Researcher: The starting design is a nanobody against N-alpha-acetyltransferase 40 from Pucciniales.

Target: MFNDRRFPLQPSGPRNCRESAGSDHDLGGPIAQPHRNLFMLDPVALANRASASLIARKIGESGPDFQLSVAQTRWRIQIKRADELTTELKKQCFEIFETNMKQIYLRSSDGYKPKEKKRELFHPNSRFLLVSTPHEATDLEVTSLIQGFLMWRFDFEDCLSPEEGLVEVAYCYEIQLKAETRGKGLGKVLMEILERIGSSWEMKKVMLTVQTENETAVKFYRSLGFFPDEISPSQVGQPEGEPKADYEILSKVVVKMSQSNVDIIT

Starting nanobody: QWQLVESGGGLVQAGGSLRLSCTASGFSISDYNMGWYRQTAGNEREWVAFISRRGSWSYADSVKGRFTISRDNAKNTVYLQMNSLKPEDTAVYYCAAGYSRHFPHSWGQGTPVTVSS

Predicted structure:
């Protein structure tokens, strides 16, 4: 569960390439790919163009609607782009979010801003893992009863590498489960699916923001191998005279499906 | 305490230019990411431009080629040069600073920009 202090709604359109390392700050965006990349786009741009079917196939699933077992319980997982969510699916996801998070936001200094949260959650670049129980083969037009979801985006993030400037990430904005589905290992499986998705699209890390007071979430992420990223407030340092940041930015390096995240020679 | 103060807004004719400034006090911007956002009446705040602490940048598609973000760490100031302005660029422009481009830590109070046709 995540703090609602993320960027306000962003227009669709990923960040430019990685040529910024060594570039003049005042020149605006370098053209990273035009002369050598007629045949390749940057990984974030490629990932953001992907259909849900292609995302599924790259992690070894036959389609974006598949089943798996967690501790002998069968679950249905649906990969969806934001523009594939019906009004009913959006409503169910937002209700789960509100049930889990509204009171936390009301206690925060920024309060709860549901219109802004809806726009963030259902931004065109948002991607979803929807969780439901398996249904009968004669499913009606009524969509599955959603038990939880994970929302992520493929994007760039700041890094401290002198050679890079920006790093490709799968940023986990939300992982939300109904109370009755928690504690069954499903959250771990959803995060692992996101790691495989990130790796299959050459993202370097999975990243997220978590409030430090949410001890259950912090322990959950730590148990999955997430730790404070180099850019987290706790790692960079915080100005004297300001309240200590009440959040961490956590990350985990994804296991490569190519040489993109473990090439120690280059 | 982190404080960010925007300036340079105003009324300008379509096709014109403005340069926004955002000056920080209470911290050094050299250690942080900086961004510009804008908000039109009745709408949510929209990201416009980002510049990392190391000088990497990104722009929203609606402003690419027209807007340039830059930083001057010695003056503790970030700029947004806005050229070829259009009426749809009319908004209150906000500066933000933080650790992640996905999670701004602090905001300025905003500077209004009006682009007349």
């Amino acid at each position: 569960m995540f703090n609602d202090r993320r960027f306000p709604l962003q227009p669709s359109g990923p960040r430019n390439c990685r040529e910024s390392a060594g570039s003049d700050h005042d020149l605006g965006g370098p053209i990273a790919q035009p002369h050598r990349n007629l045949f390749m786009l940057d990984p974030v741009a490629l990932a953001n163009r992907a259909s849900a079917s292609l995302i599924a196939r790259k992690i070894g699933e036959s389609g974006p609607d598949f089943q798996l077992s967690v501790a002998q319980t069968r679950w249905r997982i649906q990969i969806k782009r934001a523009d594939e969510l019906t009004t009913e699916l959006k409503k169910q996801c937002f209700e789960i979010f509100e049930t889990n998070m509204k009171q936390i936001y009301l206690r925060s200094s920024d309060g709860y801003k549901p219109k802004e949260k809806k726009r963030e959650l259902f931004h065109p670049n948002s991607r979803f893992l929807l969780v439901s129980t398996p249904h009968e083969a004669t499913d009606l037009e009524v969509t599955s009863l959603i038990q939880g979801f994970l929302m992520w985006r493929f994007d760039f993030e700041d890094c401290l590498s002198p050679e890079e400037g920006l790093v490709e990430v799968a940023y986990c904005y939300e992982i939300q489960l109904k109370a009755e589905t928690r504690g069954k290992g499903l959250g771990k499986v959803l995060m692992e699916i996101l790691e495989r998705i990130g790796s299959s699209w050459e993202m370097k890390k999975v990243m997220l923001t978590v409030q430090t007071e949410n001890e259950t979430a912090v322990k959950f992420y730590r148990s999955l191998g997430f730790f404070p990223d180099e850019i987290s407030p706790s790692q960079v340092g915080q100005p004297e005279g300001e309240p200590k940041a009440d959040y961490e930015i956590l990350s985990k390096v994804v296991v490569k499906m190519s040489q993109s995240n473990v090439d120690i020679i280059t | 305490q982190w404080q960010l103060v925007e300036s340079g807004g105003g009324l300008v004719q379509a096709g014109g230019s403005l340069r926004l400034s955002c000056t920080a006090s209470g911290f050094s911007i050299s250690d942080y990411n900086m961004g510009w956002y804008r908000q039109t009446a009745g709408n949510e705040r929209e990201w416009v431009a980002f510049i990392s602490r190391r000088g990497s940048w990104s722009y929203a598609d609606s402003v690419k080629g027209r807007f340039t973000i830059s930083r001057d760490n010695a003056k503790n100031t970030v700029y947004l040069q806005m050229n070829s302005l259009k009426p749809e660029d009319t908004a209150v422009y906000y500066c933000a600073a933080g650790y992640s481009r996905h999670f701004p830590h602090s905001w300025g109070q905003g500077t209004p920009v009006t682009v007349s046709s």

How does it sit?

Modeller: All structures and binding outcomes here are computed predictions, not measurements. Numbering is sequential along each chain, with no antibody scheme.

CDR3 lies against the target's strands. Its Ser100, Arg101 and His102 make polar contacts around target Asp155 and Glu157, while its Tyr99 and Phe103 provide aromatic packing. CDR2 meets the target loop from Asp158 to Leu166, and CDR1 rests by target Pro239. This design is our first template.

Researcher: Claim: the R54S+S56Y variant binds better than the template. Agree or disagree?

Modeller: Disagree; it is predicted to bind worse. In the template's CDR2, Arg54 packs against target Leu160 and hydrogen-bonds to its backbone, while Ser56 touches target Gly165. The variant has no reliable pose, so the loss cannot be assigned to either edit.

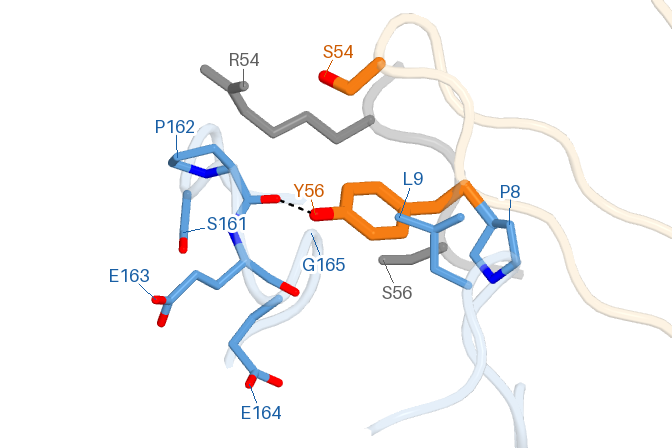
R54S+S56Y near target Ser161, Pro162 and Gly165, with old side chains gray, new ones orange and target residues blue. The close-ups each come from a single predicted structure, whose polar contacts are dashed; the text counts only contacts that most of the models share.

Researcher: Could S52Q cost the binder some of its grip?

Modeller: Yes, the predicted grip loosens. Ser52 in CDR2 only grazes target Asp158 and Gly165. Glutamine packs against the former and hydrogen-bonds to the latter's backbone, but the binder shifts, and its Trp2, Asn33 and Glu44 lose packing contacts. The longer side chain may fit only at their expense.

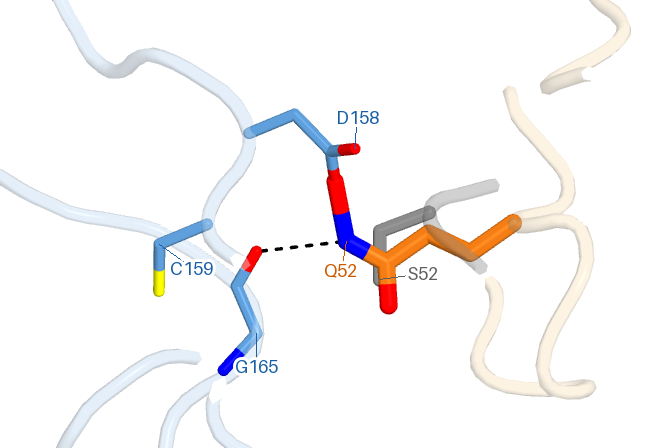
S52Q beside target Asp158, Cys159 and Gly165.

Researcher: What would you expect from F103D?

Modeller: Expect much weaker binding. Phe103 in CDR3 rests against target Arg6, Thr209 and Tyr247. With aspartate, the binder cannot be placed with confidence. A small, charged group is probably a poor substitute for that broad nonpolar ring.

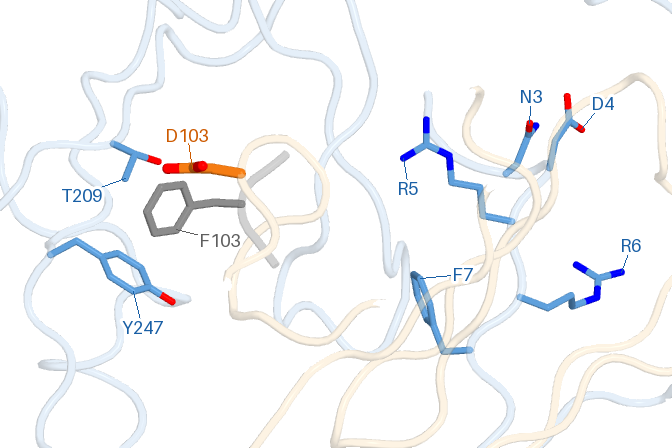
F103D with target Arg6, Thr209 and Tyr247.

Researcher: Determine whether binding rises after S56V+F103R.

Modeller: No, it is predicted to fall. The edits replace the serine against target Gly165 and the ring against target Thr209 and Tyr247, and no dependable pose emerges. Losing the ring may matter again, but valine's share is unknown.

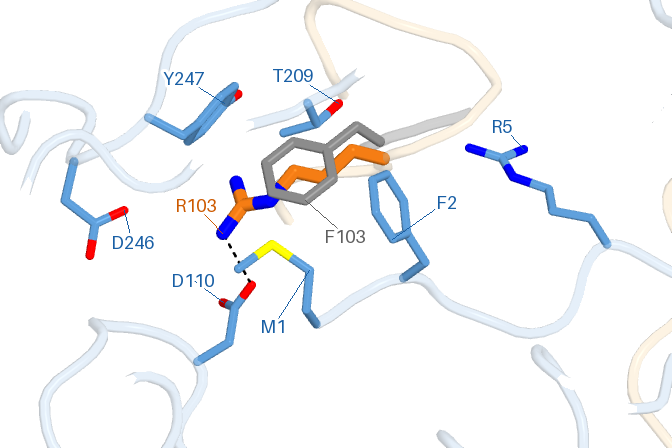
F103R with target Arg5, Thr209 and Tyr247.

Researcher: Claim: D31R improves on the template. Agree or disagree?

Modeller: Agree, it is predicted to bind better. Asp31 in CDR1 hardly reaches target Val236. In a shifted pose, arginine hydrogen-bonds to the backbone of target Val236 and Gly237 and lies against Pro239. Its length and hydrogen-bond donors probably suit these backbone carbonyls. This variant becomes the template.

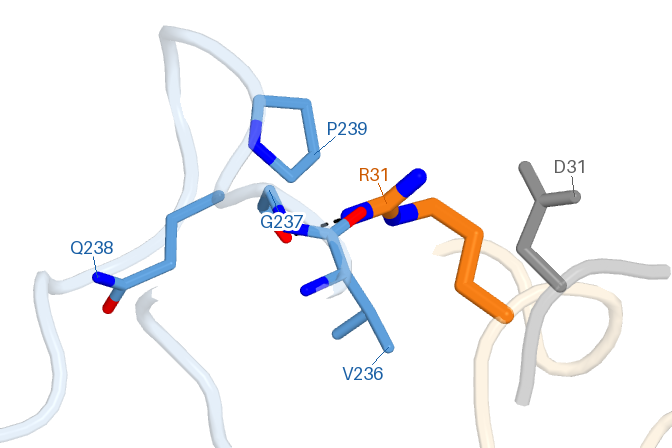
D31R beside target Val236, Gly237 and Pro239.

Researcher: Could R53K cost some grip?

Modeller: Yes, the modelled grip loosens. Lysine keeps this CDR2 position's salt bridge to target Asp158, but the pose moves. Despite new contacts elsewhere, binder Asn33 stops packing against that aspartate, and binder Arg101 loses its salt bridge to target Asp155. Arginine's shape seems to matter as well as its charge.

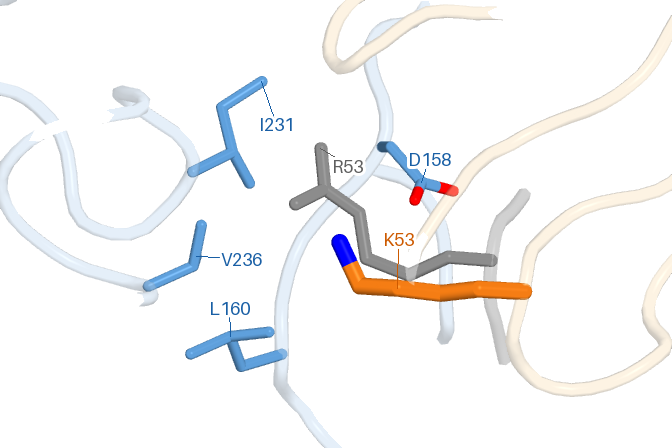
R53K with target Asp158, Leu160 and Ile231.

Researcher: What would you expect if R54N+Y59V were applied?

Modeller: Expect much stronger binding. In the current template, Arg54 forms a salt bridge with target Asp158, hydrogen-bonds to the Cys159 backbone and touches Leu160. With asparagine there, the binder resettles, hydrogen-bonding to the backbone of target Cys159, Ser161 and Gly165 and packing against Ser161 and Pro162. Binder Phe50 and Ser52 also gain contacts with target Asp158.

A short amide may let CDR2 fit this loop more closely. Binder position 59 has no steady contact before or after, but could act indirectly, so the credit belongs to the pair. Both edits join D31R in the template.

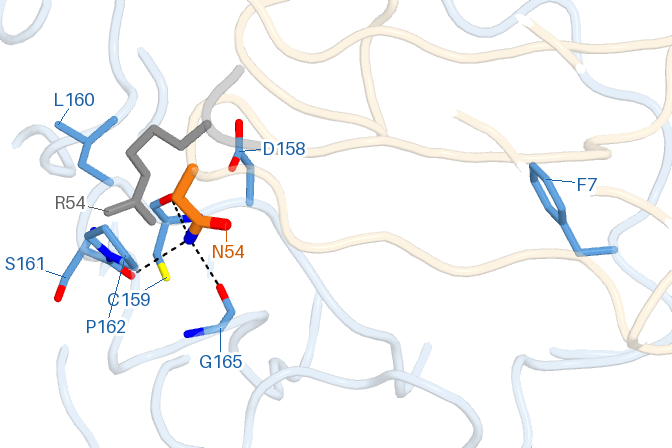
R54N among target Cys159, Ser161, Pro162 and Gly165.

Researcher: Does binding rise after S100G?

Modeller: No, predicted binding falls sharply. Ser100 in CDR3 hydrogen-bonds to target Glu157 and touches Ile249. The variant's placement is uncertain, but glycine removes the hydroxyl and may also make the loop too flexible.

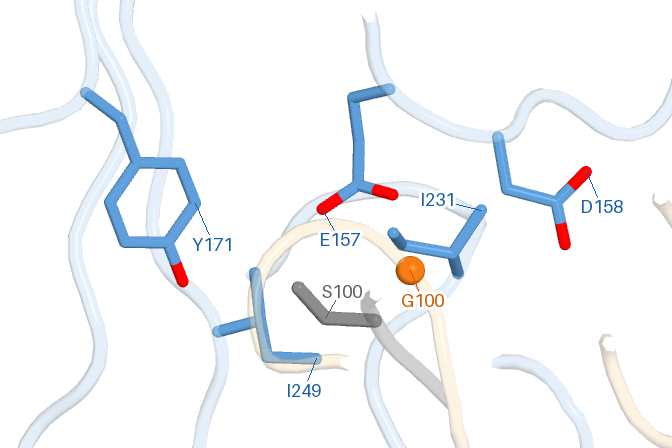
S100G laid onto the template's pose, near target Glu157, Tyr171 and Ile249.

Researcher: Claim: Y32N makes a better binder. Agree or disagree?

Modeller: Disagree; it is predicted to bind far worse. Tyr32 in CDR1 hydrogen-bonds to target Glu242, whereas asparagine finds no lasting partner, probably for lack of reach. The binder shifts, gaining framework contacts but losing its Trp47 and Phe50 packing against target Phe156.

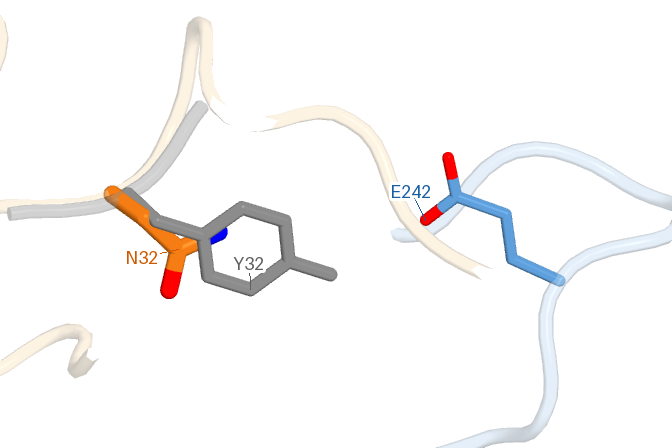
Y32N with target Glu242.

Researcher: Could S58M+R101N cost the binder some grip?

Modeller: Yes, the computed grip loosens. In CDR2, methionine keeps serine's contact with target Phe156 and adds Pro14, Arg15 and Leu166. In CDR3, asparagine keeps the backbone hydrogen bond to target Glu157 but loses arginine's salt bridge to Asp155 and packing against Phe156. Those losses may outweigh the added packing, though the two effects are not separated.

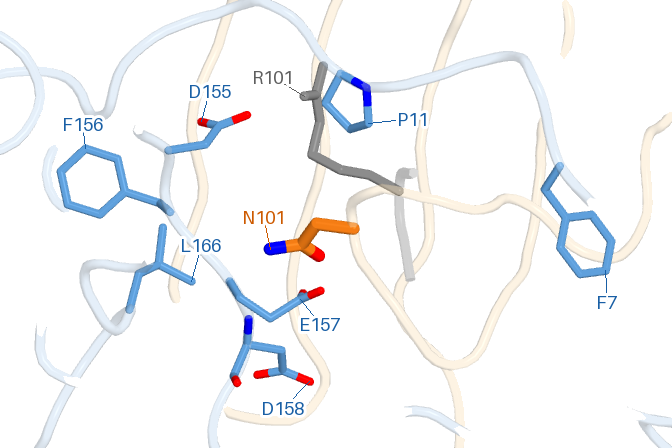
R101N near target Asp155, Phe156 and Glu157.

Researcher: What should I expect from R101Y?

Modeller: Expect much weaker binding. Of arginine's contacts, tyrosine retains only the backbone hydrogen bond to target Glu157. Binder Trp47, Phe50 and Ser58 also come away from target Phe156. A neutral ring apparently cannot replace a flexible, positive side chain beside target Asp155.

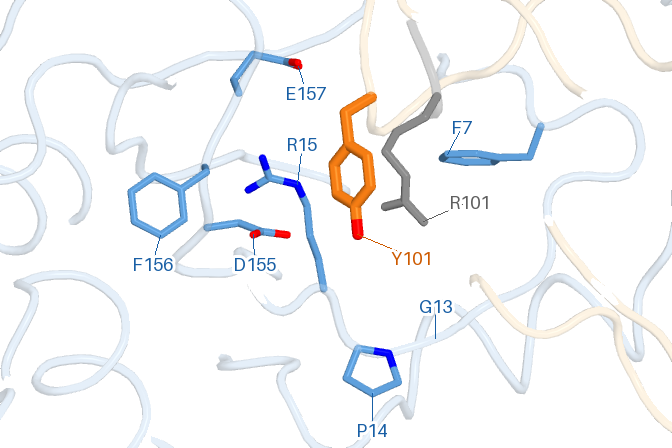
R101Y with target Asp155, Phe156 and Glu157.

Researcher: Determine whether binding rises after W57G+F103G.

Modeller: No, it falls steeply in the prediction. Trp57 in CDR2 only brushes target Arg15, Asn16 and Leu166, while binder Phe103 rests on target Thr209. No trustworthy pose remains. The result fits the earlier losses on replacing Phe103, although either glycine could also loosen its loop.

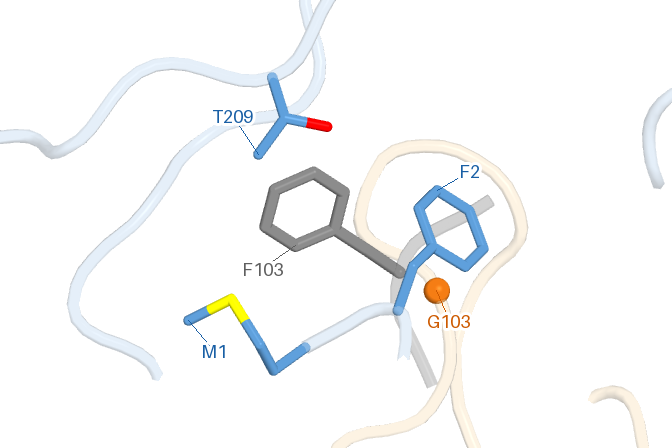
F103G laid onto the template's pose, near target Met1, Phe2 and Thr209.

Researcher: Claim: the N54Y variant beats the template. Agree or disagree?

Modeller: Disagree; its modelled binding is far worse. Asparagine's hydrogen bonds to the backbone of target Cys159, Ser161 and Gly165 disappear. Tyrosine instead bonds to the target's Leu160 backbone and packs against Leu160, Glu164 and Gly165. Its bulk probably displaces the binder, whose Arg31 loses a salt bridge to target Glu242.

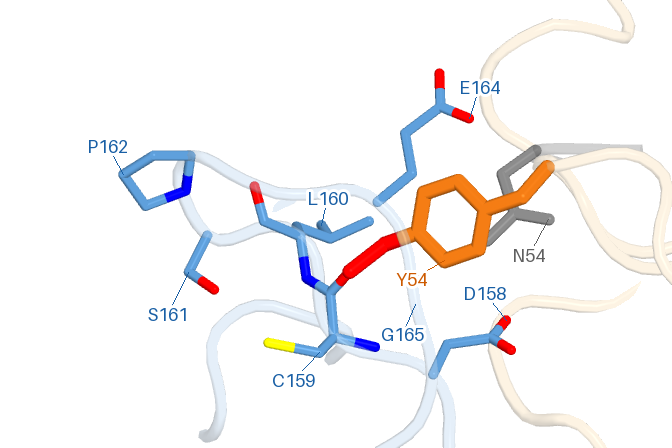
N54Y beside target Leu160, Glu164 and Gly165.

Researcher: Could S56Y+R101L cost some grip?

Modeller: Yes, the grip is predicted to loosen. Tyrosine keeps serine's contacts with target Gly165 and Leu166 but loses Cys17. Leucine keeps the backbone hydrogen bond to target Glu157 and packs against Glu157, Asp158 and Leu166, but cannot form arginine's salt bridge to Asp155. Either edit could contribute.

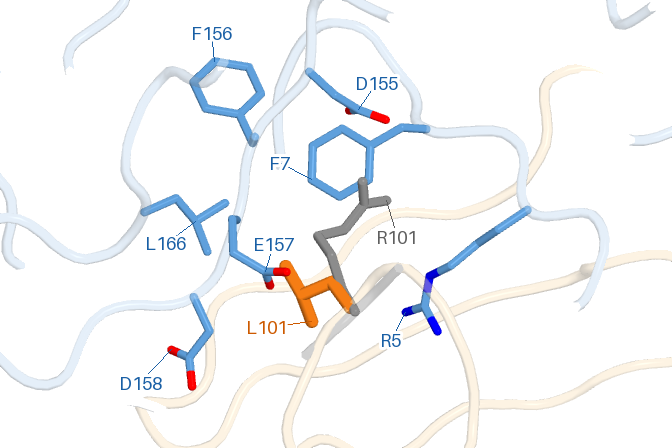
R101L near target Asp155, Glu157, Asp158 and Leu166.

Researcher: What would you expect from S56Y alone?

Modeller: Expect weaker binding, likely. Serine sits against target Cys17, Gly165 and Leu166. Tyrosine keeps Gly165 and reaches target Gln33, Arg36 and the Pro162 backbone. However, the shifted binder loses its salt bridge to target Glu242 and some packing against Phe156, suggesting that the ring does not fit the template's pose.

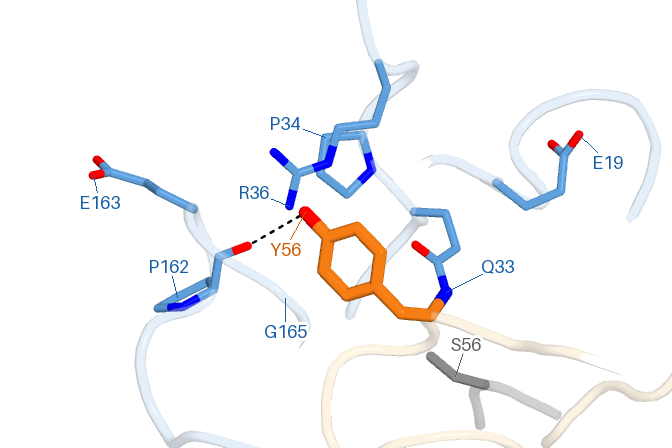
S56Y with target Gln33, Arg36, Pro162 and Gly165.

Researcher: Does binding rise after W57D+H102Y?

Modeller: No, computed binding drops a long way. Binder Trp57 makes only glancing contact, but His102 in CDR3 hydrogen-bonds to target Asp155 and Glu157 and packs against Tyr171 and Tyr173. Tyrosine may be too large there, but with paired edits and no reliable pose, the cause stays open.

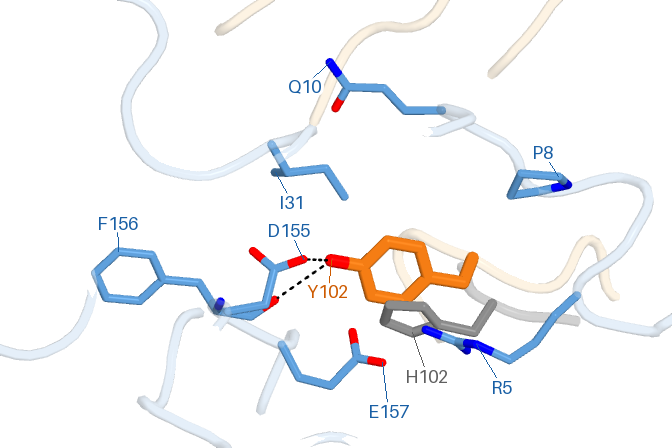
H102Y near target Asp155, Phe156 and Glu157.

Researcher: Claim: Y99G+H105P binds better than the template. Agree or disagree?

Modeller: Disagree; it is predicted to bind far worse. In CDR3, Tyr99 lies against target Pro233 and Val236, and His105 hydrogen-bonds to target Tyr247. The variant's pose is unresolved. Both side chains are gone, and glycine and proline could each reshape the loop.

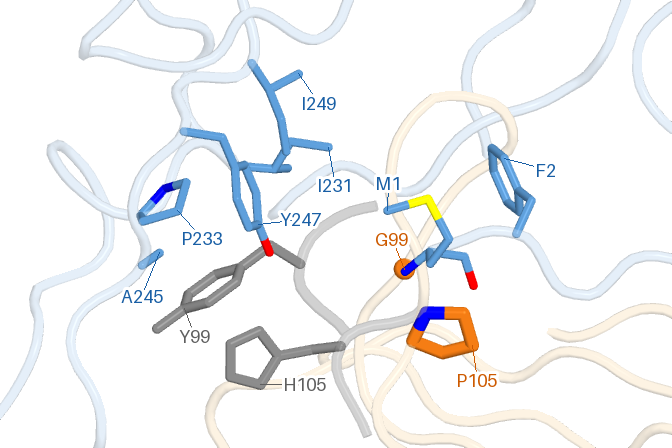
Y99G+H105P laid onto the template's pose, near target Pro233 and Tyr247.

Researcher: Which design ranks highest overall?

Modeller: The D31R+R54N+Y59V variant, which is predicted to bind far better than the start and has a confidently modelled interface.

Its sequence: QWQLVESGGGLVQAGGSLRLSCTASGFSISRYNMGWYRQTAGNEREWVAFISRNGSWSVADSVKGRFTISRDNAKNTVYLQMNSLKPEDTAVYYCAAGYSRHFPHSWGQGTPVTVSS

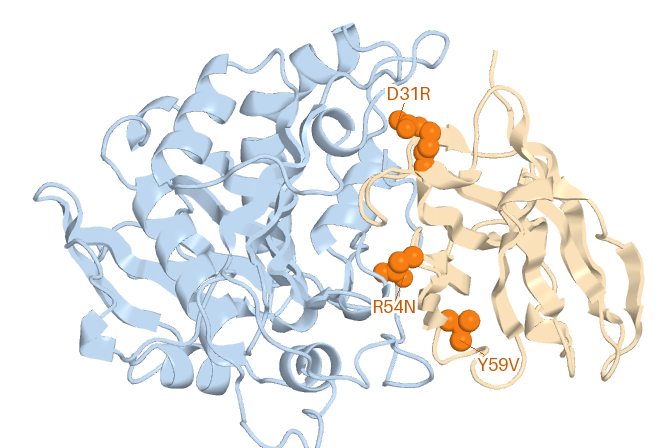
The whole final complex, with the target pale blue, the binder pale orange and side chains that differ from the start as orange spheres.

Researcher: What does this target want from a binder?

Modeller: The predictions favor a CDR3 that complements target Asp155 and Glu157, with a small hydroxyl at binder position 100 and arginine at 101, plus an aromatic ring at 103 against target Thr209. Binder Tyr99, His102 and His105 also look worth keeping, though that evidence comes from paired edits.

In CDR1, they favor side chains that reach the target's Gly237 to Glu242 loop: arginine at 31 and tyrosine at 32. In CDR2, they favor arginine at 53 facing target Asp158, small serines at 52 and 56, and asparagine at 54 bonding to the target's backbone, accompanied here by valine at 59.

They argue against bulk at binder positions 52, 54 and 56, glycine at CDR3 contacts, a charge at 103 and a neutral residue at 101. New local contacts often come with weaker predicted binding when the binder shifts and gives up established ones, especially its packing against target Phe156.